Edits to a nanobody designed against a DUF293 domain protein

Target, DUF293 domain protein: MELTDRQTDVLECIVSHYQSEESPISGDDIADAVGCHPGTVRSDLQGLSALDLVEGITGPKGGYKPTAEAYRALDDQSRDGTADLTLAHDYARTDVTVTEIDFTAVNHPEQCRARVAFADSIDEFGTGDPILVGPTPKTALVVGGEIEAIDHEANELELDVGRLEAPLTS

Starting nanobody, numbered sequentially along the chain: QVQLAESGGGLVQPGGSLRLSCSASGGNTYFYVRGWYRQAPGKQRELVASIFNVKGSKTNYADSVKGRFTISRDNVEKRVYLEMNNLKPEDTAVYYCNAQSVRRSYWGQGTQVTVSS

The two are predicted to dock like this:
């Protein structure tokens, strides 16, 4: 699937808004965010909707939200540099490949921890940084949290997991 | 691909003001968050200010610059600005423009700001 630069900008706007605000974004707000005329954005949204990448939500709090396929479409647009999505600093993606996610403390009343291994250098990451890992290929699992520790020798980091998402069927 | 270019750095006396500008060109130019970071000699790079590309224009500032620095954006021109007022010697650093999307983070080459008598 190949998107134009403007279609990609609109889709990224919708995805990042939904990840941050957990609500649909209006066409006018998209136009403001991407710096384009509302008519241009409306045309882009029609195309994205036809590709099943966005869903229109009617009503006073309506707008556009991403579909599960939106995440794959954005990943395909950047596939030259990555196999998995990693985000840092308020959802910024990095060009690193995750090789393993291992949950190390999930049945603790105050903690949920994961160890994440990478194929590429993680020198750019720091403790306390927010990170999202995923979606994973088979189950579309997304793991979000703050970096608690970094093991440069093993090229691994440990997350204090605060968000764990996978597709729902109901 | 996407290129970020900083401008507006230089030498200024304590109490002075500077305005940094960062332009974005090439590729996809939508960014969910734009920011300024700085790195002083012998120190780690730190966030100075960030601005989210959402309704209401959420901003964050390092405690050391609150009330003195103001970040703003222009989505049509693809620019982000840092207004720096009442500059202090501890503000001396290389300032880096940063732009983030869901897919990647981008960095400028940096511009030197020196606050000295």
């Amino acid at each position: 699937m190949e998107l134009t630069d403007r279609q990609t900008d609109v889709l990224e706007c919708i995805v990042s808004h939904y990840q941050s605000e957990e609500s649909p974004i209006s066409g006018d707000d998209i136009a403001d965010a991407v710096g384009c005329h509302p008519g241009t954005v409306r045309s882009d949204l029609q195309g994205l909707s036809a590709l099943d990448l966005v869903e229109g939500i009617t009503g006073p709090k309506g707008g556009y939200k991403p579909t599960a396929e939106a995440y794959r479409a954005l990943d395909d647009q950047s596939r030259d540099g990555t196999a998995d999505l990693t985000l840092a600093h308020d959802y910024a993606r990095t060009d690193v490949t995750v090789t393993e996610i291992d949950f190390t403390a999930v049945n603790h009343p105050e903690q949920c921890r994961a160890r994440v291994a990478f194929a590429d250098s993680i020198d750019e990451f720091g403790t306390g940084d927010p990170i999202l890992v995923g979606p994973t290929p088979k189950t579309a699992l997304v793991v979000g949290g703050e970096i608690e520790a970094i093991d440069h020798e093993a090229n691994e980091l440990e997350l204090d997991v605060g968000r764990l998402e996978a597709p729902l069927t109901s | 691909q996407v290129q970020l270019a900083e401008s507006g750095g230089g030498l200024v006396q304590p109490g002075g003001s500077l305005r940094l500008s960062c332009s974005a060109s090439g590729g996809n130019t939508y960014f969910y968050v734009r920011g300024w970071y700085r790195q002083a000699p012998g120190k780690q790079r730190e966030l100075v200010a960030s601005i989210f590309n959402v309704k209401g224009s959420k901003t964050n500032y390092a405690d050391s610059v609150k009330g003195r620095f103001t970040i703003s954006r222009d989505n049509v021109e693809k620019r982000v600005y840092l207004e720096m007022n009442n500059l202090k010697p501890e503000d001396t650093a290389v300032y880096y423009c940063n732009a983030q999307s869901v897919r990647r983070s981008y960095w400028g080459q940096g511009t030197q700001v020196t606050v000295s008598s």

All structures and binding effects described here are computed predictions, not measurements.

(1) The first variant combines N28->S, V54->Y and Q100->R. Beforehand, N28 hydrogen-bonds to target D5 and D9 and rests on T8, V54 grazes target E21, and Q100 lies against target A92. The combination is predicted to be helpful and is carried forward. S28 keeps the T8 and D9 contacts, Y54 only brushes the target, and R100 has no stable partner. The pose shifts and sheds other interactions, so the contacts do not explain the gain.

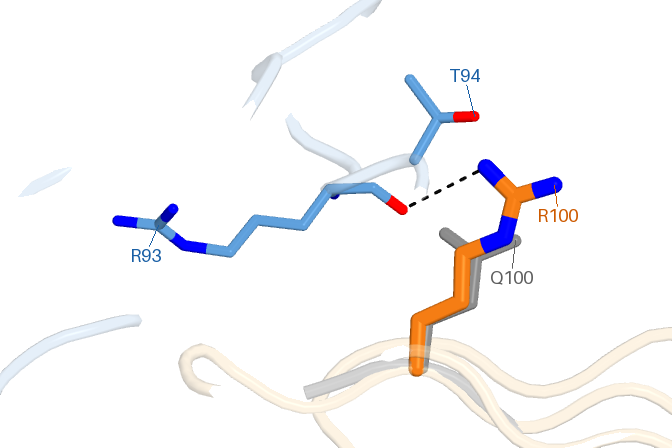
Q100->R with target R93 and T94, old binder overlaid on the new pose (old side chain gray, new orange, target blue). Each close-up shows one of several predicted models, with close polar atoms joined by dashes; the text goes by what most predictions agree on, which may be fewer bonds.

(2) G27->M, Y30->F and F52->L come next. G27 skims target D5, and F52 makes no lasting contact. Y30 lies against target D9, E12, C13, A33 and V34, its backbone hydrogen-bonded to D9. This variant is predicted to bind far worse than the best design so far and is dropped. No reliable pose emerges, and no single edit can be blamed.

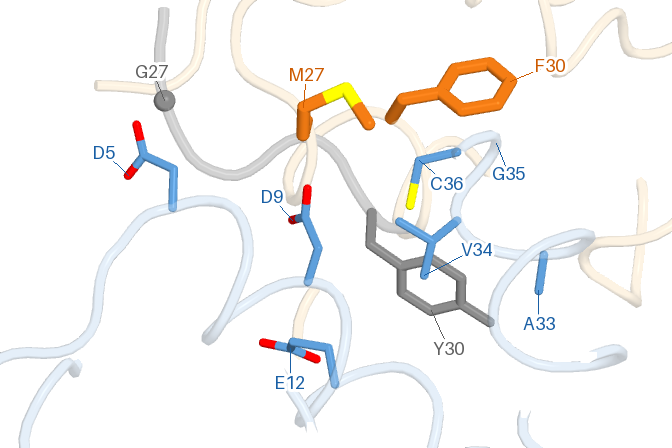
Y30->F and G27->M on the earlier pose, with target D5, D9, E12, A33 and V34.

(3) Y30->F returns, now with V33->E and N53->A. Y30 occupies the same patch, V33 has no stable partner, and N53 hydrogen-bonds to the backbone of target A33. The edits are expected to enhance affinity and are kept. F30 preserves the tyrosine's contacts, while A53 only grazes A33. In the shifted pose, binder Y54 gains hydrogen bonds to target S16 and the H17 backbone, which may account for the improvement.

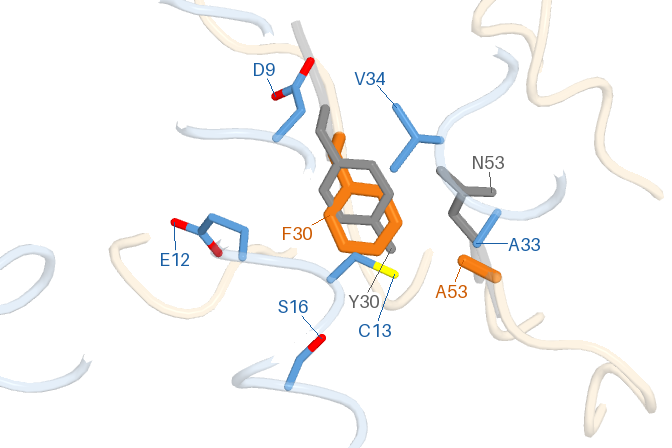
Y30->F and N53->A with target D9, E12, C13, S16, A33 and V34.

(4) F30->L replaces the ring on that patch, alongside R104->Q and S105->V in CDR3. R104 sits near the like-charged target R93, and S105 has no steady contact. Binding is predicted to diminish sharply, and the variant is discarded. Its pose is uncertain, but leucine may cover the patch less well than a flat aromatic ring.

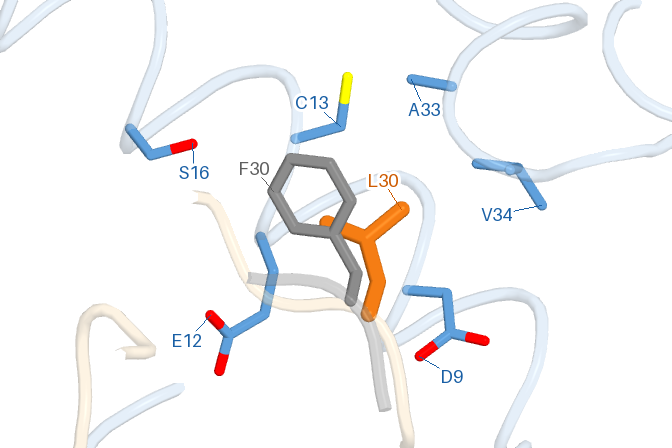
F30->L with target D9, E12, C13, S16, A33 and V34.

(5) This variant carries S28->V, Y54->D and R103->S. S28 hydrogen-bonds to target D9, Y54 bonds to target S16 and H17, and R103 forms a salt bridge with target E12 while contacting L74 and Q77. The set is predicted to be very harmful and is rejected. It cannot be placed with confidence, plausibly because polar interactions are stripped from all three loops at once.

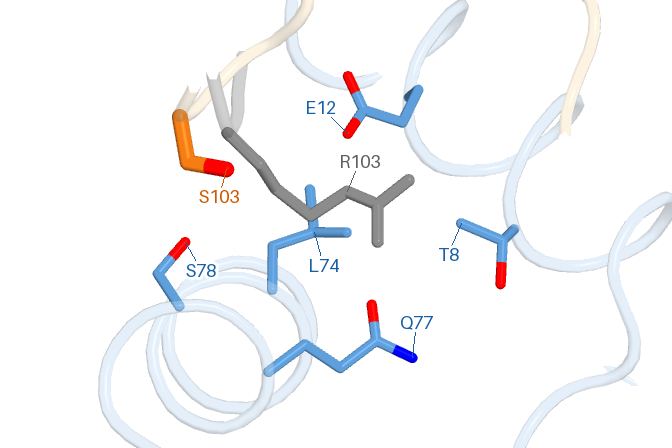
R103->S on the earlier pose, with target E12, L74 and Q77.

(6) Y106->F removes a hydroxyl from a CDR3 residue with no lasting target contact. The edit is predicted to be harmless but brings no gain, so it is not retained. Although the pose moves, F106 also finds no partner, suggesting that the hydroxyl matters little.

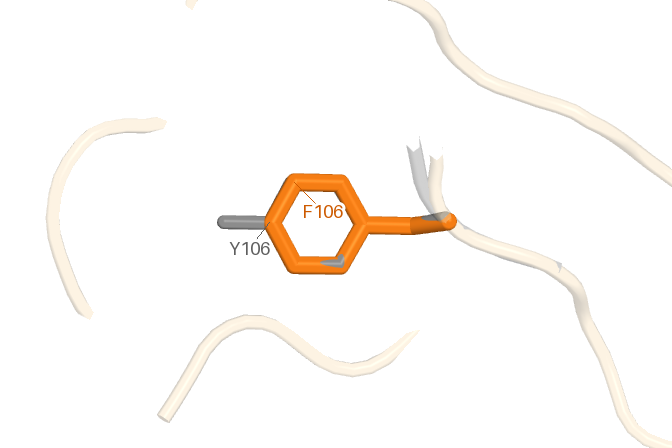
Y106->F, old binder overlaid on the new pose, with no target residue close enough to draw.

(7) S28->N and F30->Y restore two starting residues, and Y106->Q accompanies them. S28 and F30 both hydrogen-bond to target D9, whereas Y106 is unengaged. Affinity is expected to be greatly reduced, and the edits are dropped. In the altered pose, N28 bonds to target D5 and binder S101 to target E12. However, binder positions 28 to 30 lose their bonds to D9, and Y54 leaves target S16. These losses probably outweigh the gains.

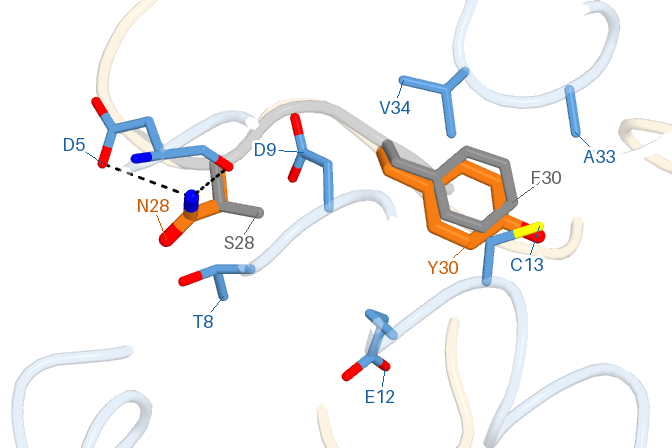
F30->Y and S28->N with target D5, T8, D9 and C13, old binder overlaid on the new pose.

(8) F30->L is now joined by S101->A and S105->R. F30 covers the patch around target C13, S101 brushes target E12, and S105 has no stable partner. The variant is predicted to bind much worse and is set aside. No dependable pose results. Loss of the ring is again a plausible cause, though it is not isolated.

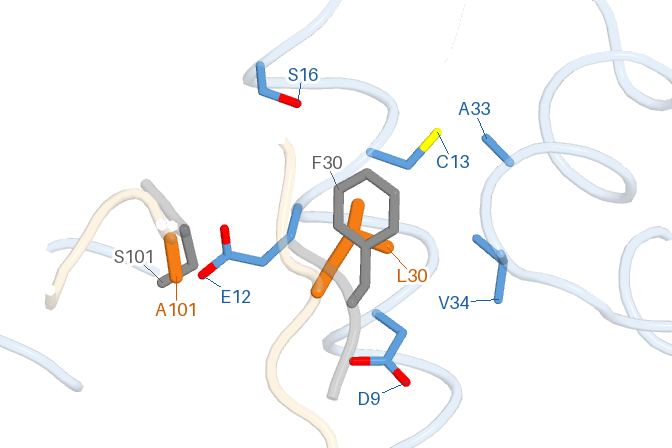
F30->L and S101->A on the earlier pose, with target D9, E12, C13 and V34.

(9) Y32->R alone changes a CDR1 ring that rests on target S16. It is predicted to diminish binding and is not kept. R32 still touches S16, but the pose shifts and binder Y54 loses its hydrogen bond to that serine. The rigid ring may support this arrangement better than a flexible, charged chain.

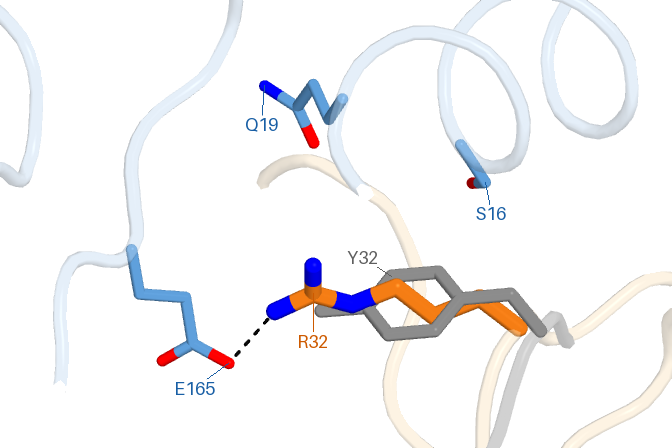
Y32->R with target S16, Q19 and E165, old binder overlaid on the new pose.

(10) G27->L, V102->L and R103->I are made together. G27 grazes target D5, V102 nestles against target E12, V15 and S16 with a backbone hydrogen bond to E12, and R103 pairs with the same glutamate. A large reduction in affinity is expected, so the variant is discarded. Its placement is unreliable. Isoleucine cannot form the salt bridge, which may contribute.

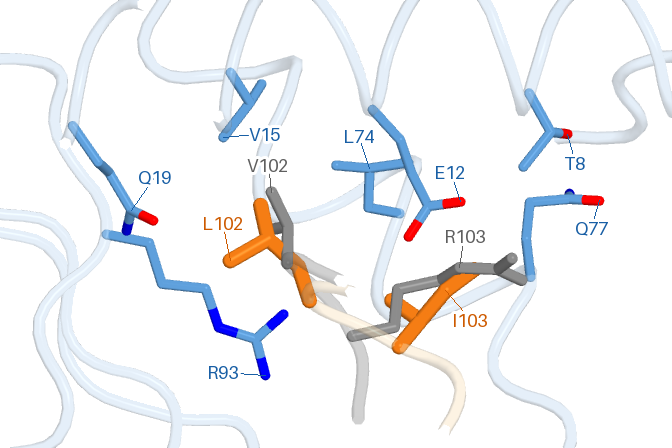
R103->I and V102->L with target E12, V15, L74 and Q77.

(11) S105->I puts a branched, nonpolar side chain in place of a serine with no steady target contact. The edit is predicted to boost binding and joins the best design so far. I105 makes no stable contact either, but in the adjusted pose binder Y54 reaches target I25 and the R103 backbone hydrogen-bonds to target E12. The benefit appears indirect, perhaps arising through the shape of CDR3.

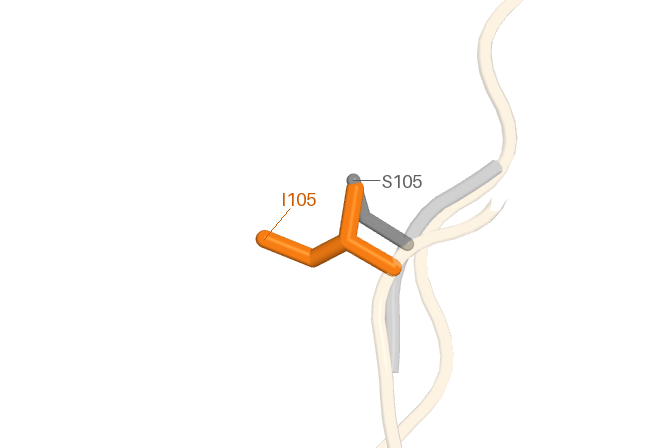
S105->I, with no target residue near enough to show.

(12) The edits here are T29->K, V102->K and R103->Q. The T29 backbone hydrogen-bonds to target D9, while V102 and R103 both engage target E12 and L74. Together they are predicted to be highly harmful, and none is retained. The pose changes: K29 and Q103 merely skim the target, K102 only leans on E12, and binder S28 loses target T8 and D9. A looser hold on both acidic residues is the likely cause.

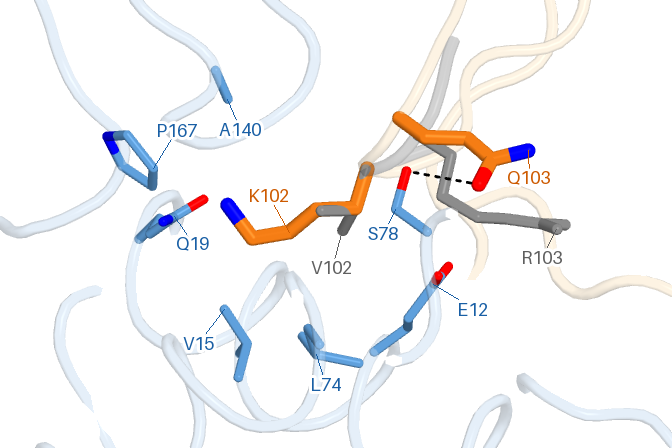
V102->K and R103->Q with target E12, V15, L74 and S78, old binder overlaid on the new pose.

(13) T29->E changes only the threonine whose backbone bonds to target D9. This variant is predicted to bind far worse and is dropped. No trustworthy pose is found. Repulsion from target D9 and E12 is plausible, although lysine also appears in a losing variant, so the position may simply suit a small, uncharged residue.

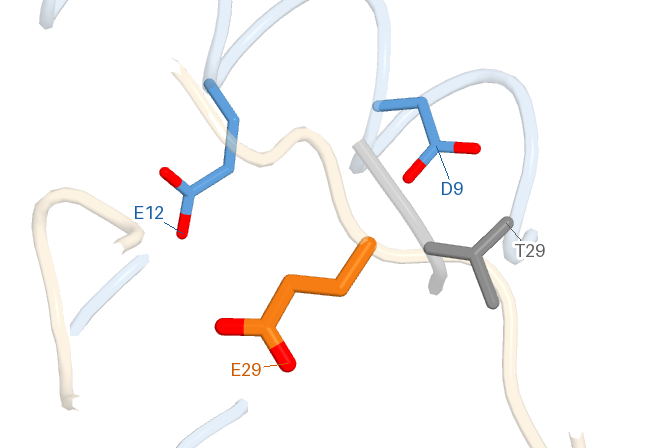
T29->E on the earlier pose, with target D9 and E12.

(14) F52->S removes a CDR2 ring that has no lasting contact with the target. The edit is expected to enhance affinity and is carried forward. S52 is likewise unengaged, but binder Y54 now also rests on target A33, while binder K58 loses a salt bridge to target E21. The smaller residue may let the loop settle Y54 more snugly.

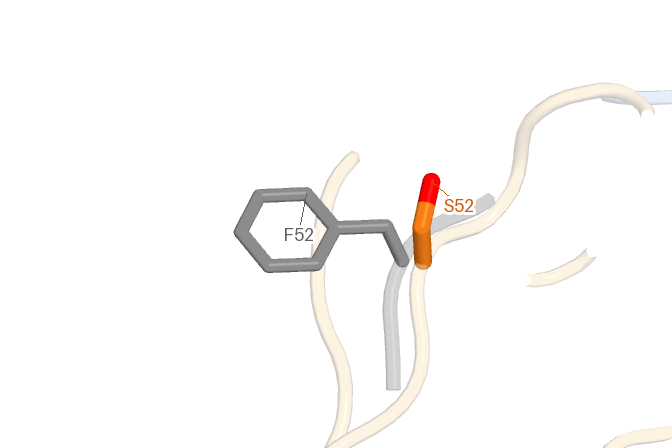
F52->S, with no target residue within drawing range.

(15) F30->I, S101->N and V102->Y are combined. F30 sits on the patch around target C13, S101 grazes target E12, and V102 contacts target E12, V15, S16 and L74. The edits are predicted to diminish binding severely and are rejected. With no reliable pose, either the lost ring at 30 or crowding at 102 is only a candidate explanation.

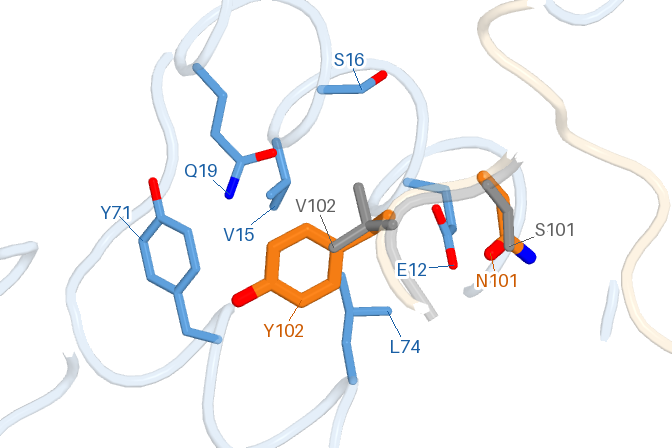
V102->Y and S101->N on the earlier pose, with target E12, V15, S16 and L74.

(16) G27->K, A53->W and R104->Y alter peripheral positions: G27 brushes target D5, A53 brushes target A33, and R104 has no stable partner. The variant is expected to have much reduced affinity and is discarded. K27 forms a salt bridge with target E2, Y104 engages target R79, G81 and T82, and W53 only grazes A33. Meanwhile, the shifted pose takes binder Y54 off target C13 and A33, suggesting that gains at the rim cannot repay losses at the center.

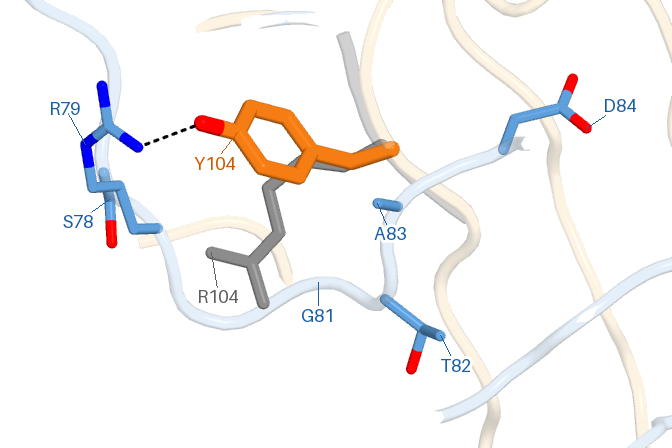
R104->Y with target R79, G81 and T82, old binder overlaid on the new pose.

(17) R103->I is made alone, replacing the arginine that pairs with target E12 and lies along L74 and Q77. It is predicted to be harmful and is not kept. I103 only skims target E12, L74 and S78, and as the pose moves, binder S28 loses its bond to target D9. Arginine probably supplies both the charge and the reach this site needs.

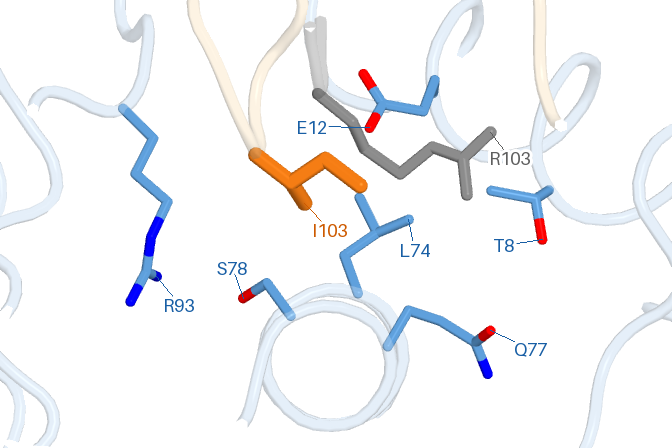
R103->I with target E12, L74, Q77 and S78.

The overall best design is variant 14, which is predicted to bind far better than the starting nanobody, with a confidently modelled interface. It carries N28->S, Y30->F, V33->E, F52->S, N53->A, V54->Y, Q100->R and S105->I.

Final sequence: QVQLAESGGGLVQPGGSLRLSCSASGGSTFFYERGWYRQAPGKQRELVASISAYKGSKTNYADSVKGRFTISRDNVEKRVYLEMNNLKPEDTAVYYCNARSVRRIYWGQGTQVTVSS

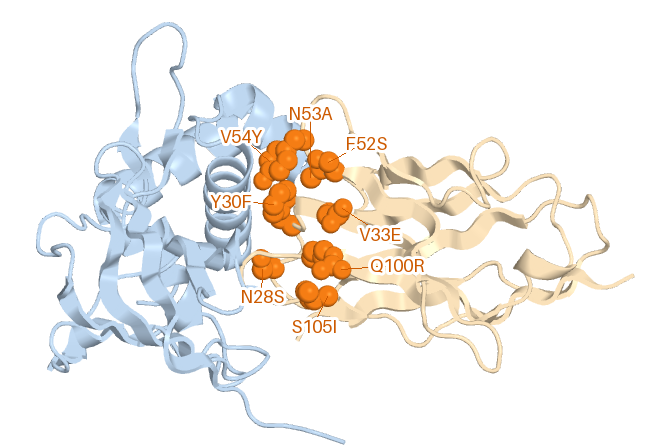
The whole final complex, target pale blue and binder pale orange, with side chains that differ from the start as orange spheres.

The predictions favor a binder that grips the target's helical, acidic D9 and E12 and covers the neighboring surface with aromatic rings. In CDR1, this means small, uncharged residues at 28 and 29 that hydrogen-bond to target D9, phenylalanine at 30 against target C13, A33 and V34, and tyrosine at 32 on target S16. In CDR2, Y54 combines packing with hydrogen bonds to target C13, S16 and H17. In CDR3, compact V102 and long, positive R103 hold target E12 and L74. Framework residues N75, V76 and K78, never edited, contact target residues 32 to 35.

Away from direct contact, the predictions favor serine at binder position 52 and isoleucine at 105. They disfavor glutamate at 29, arginine at 32 and isoleucine at 103. Aliphatic residues at 30 and replacements of G27 or V102 also fare poorly, though they are tested only alongside other edits.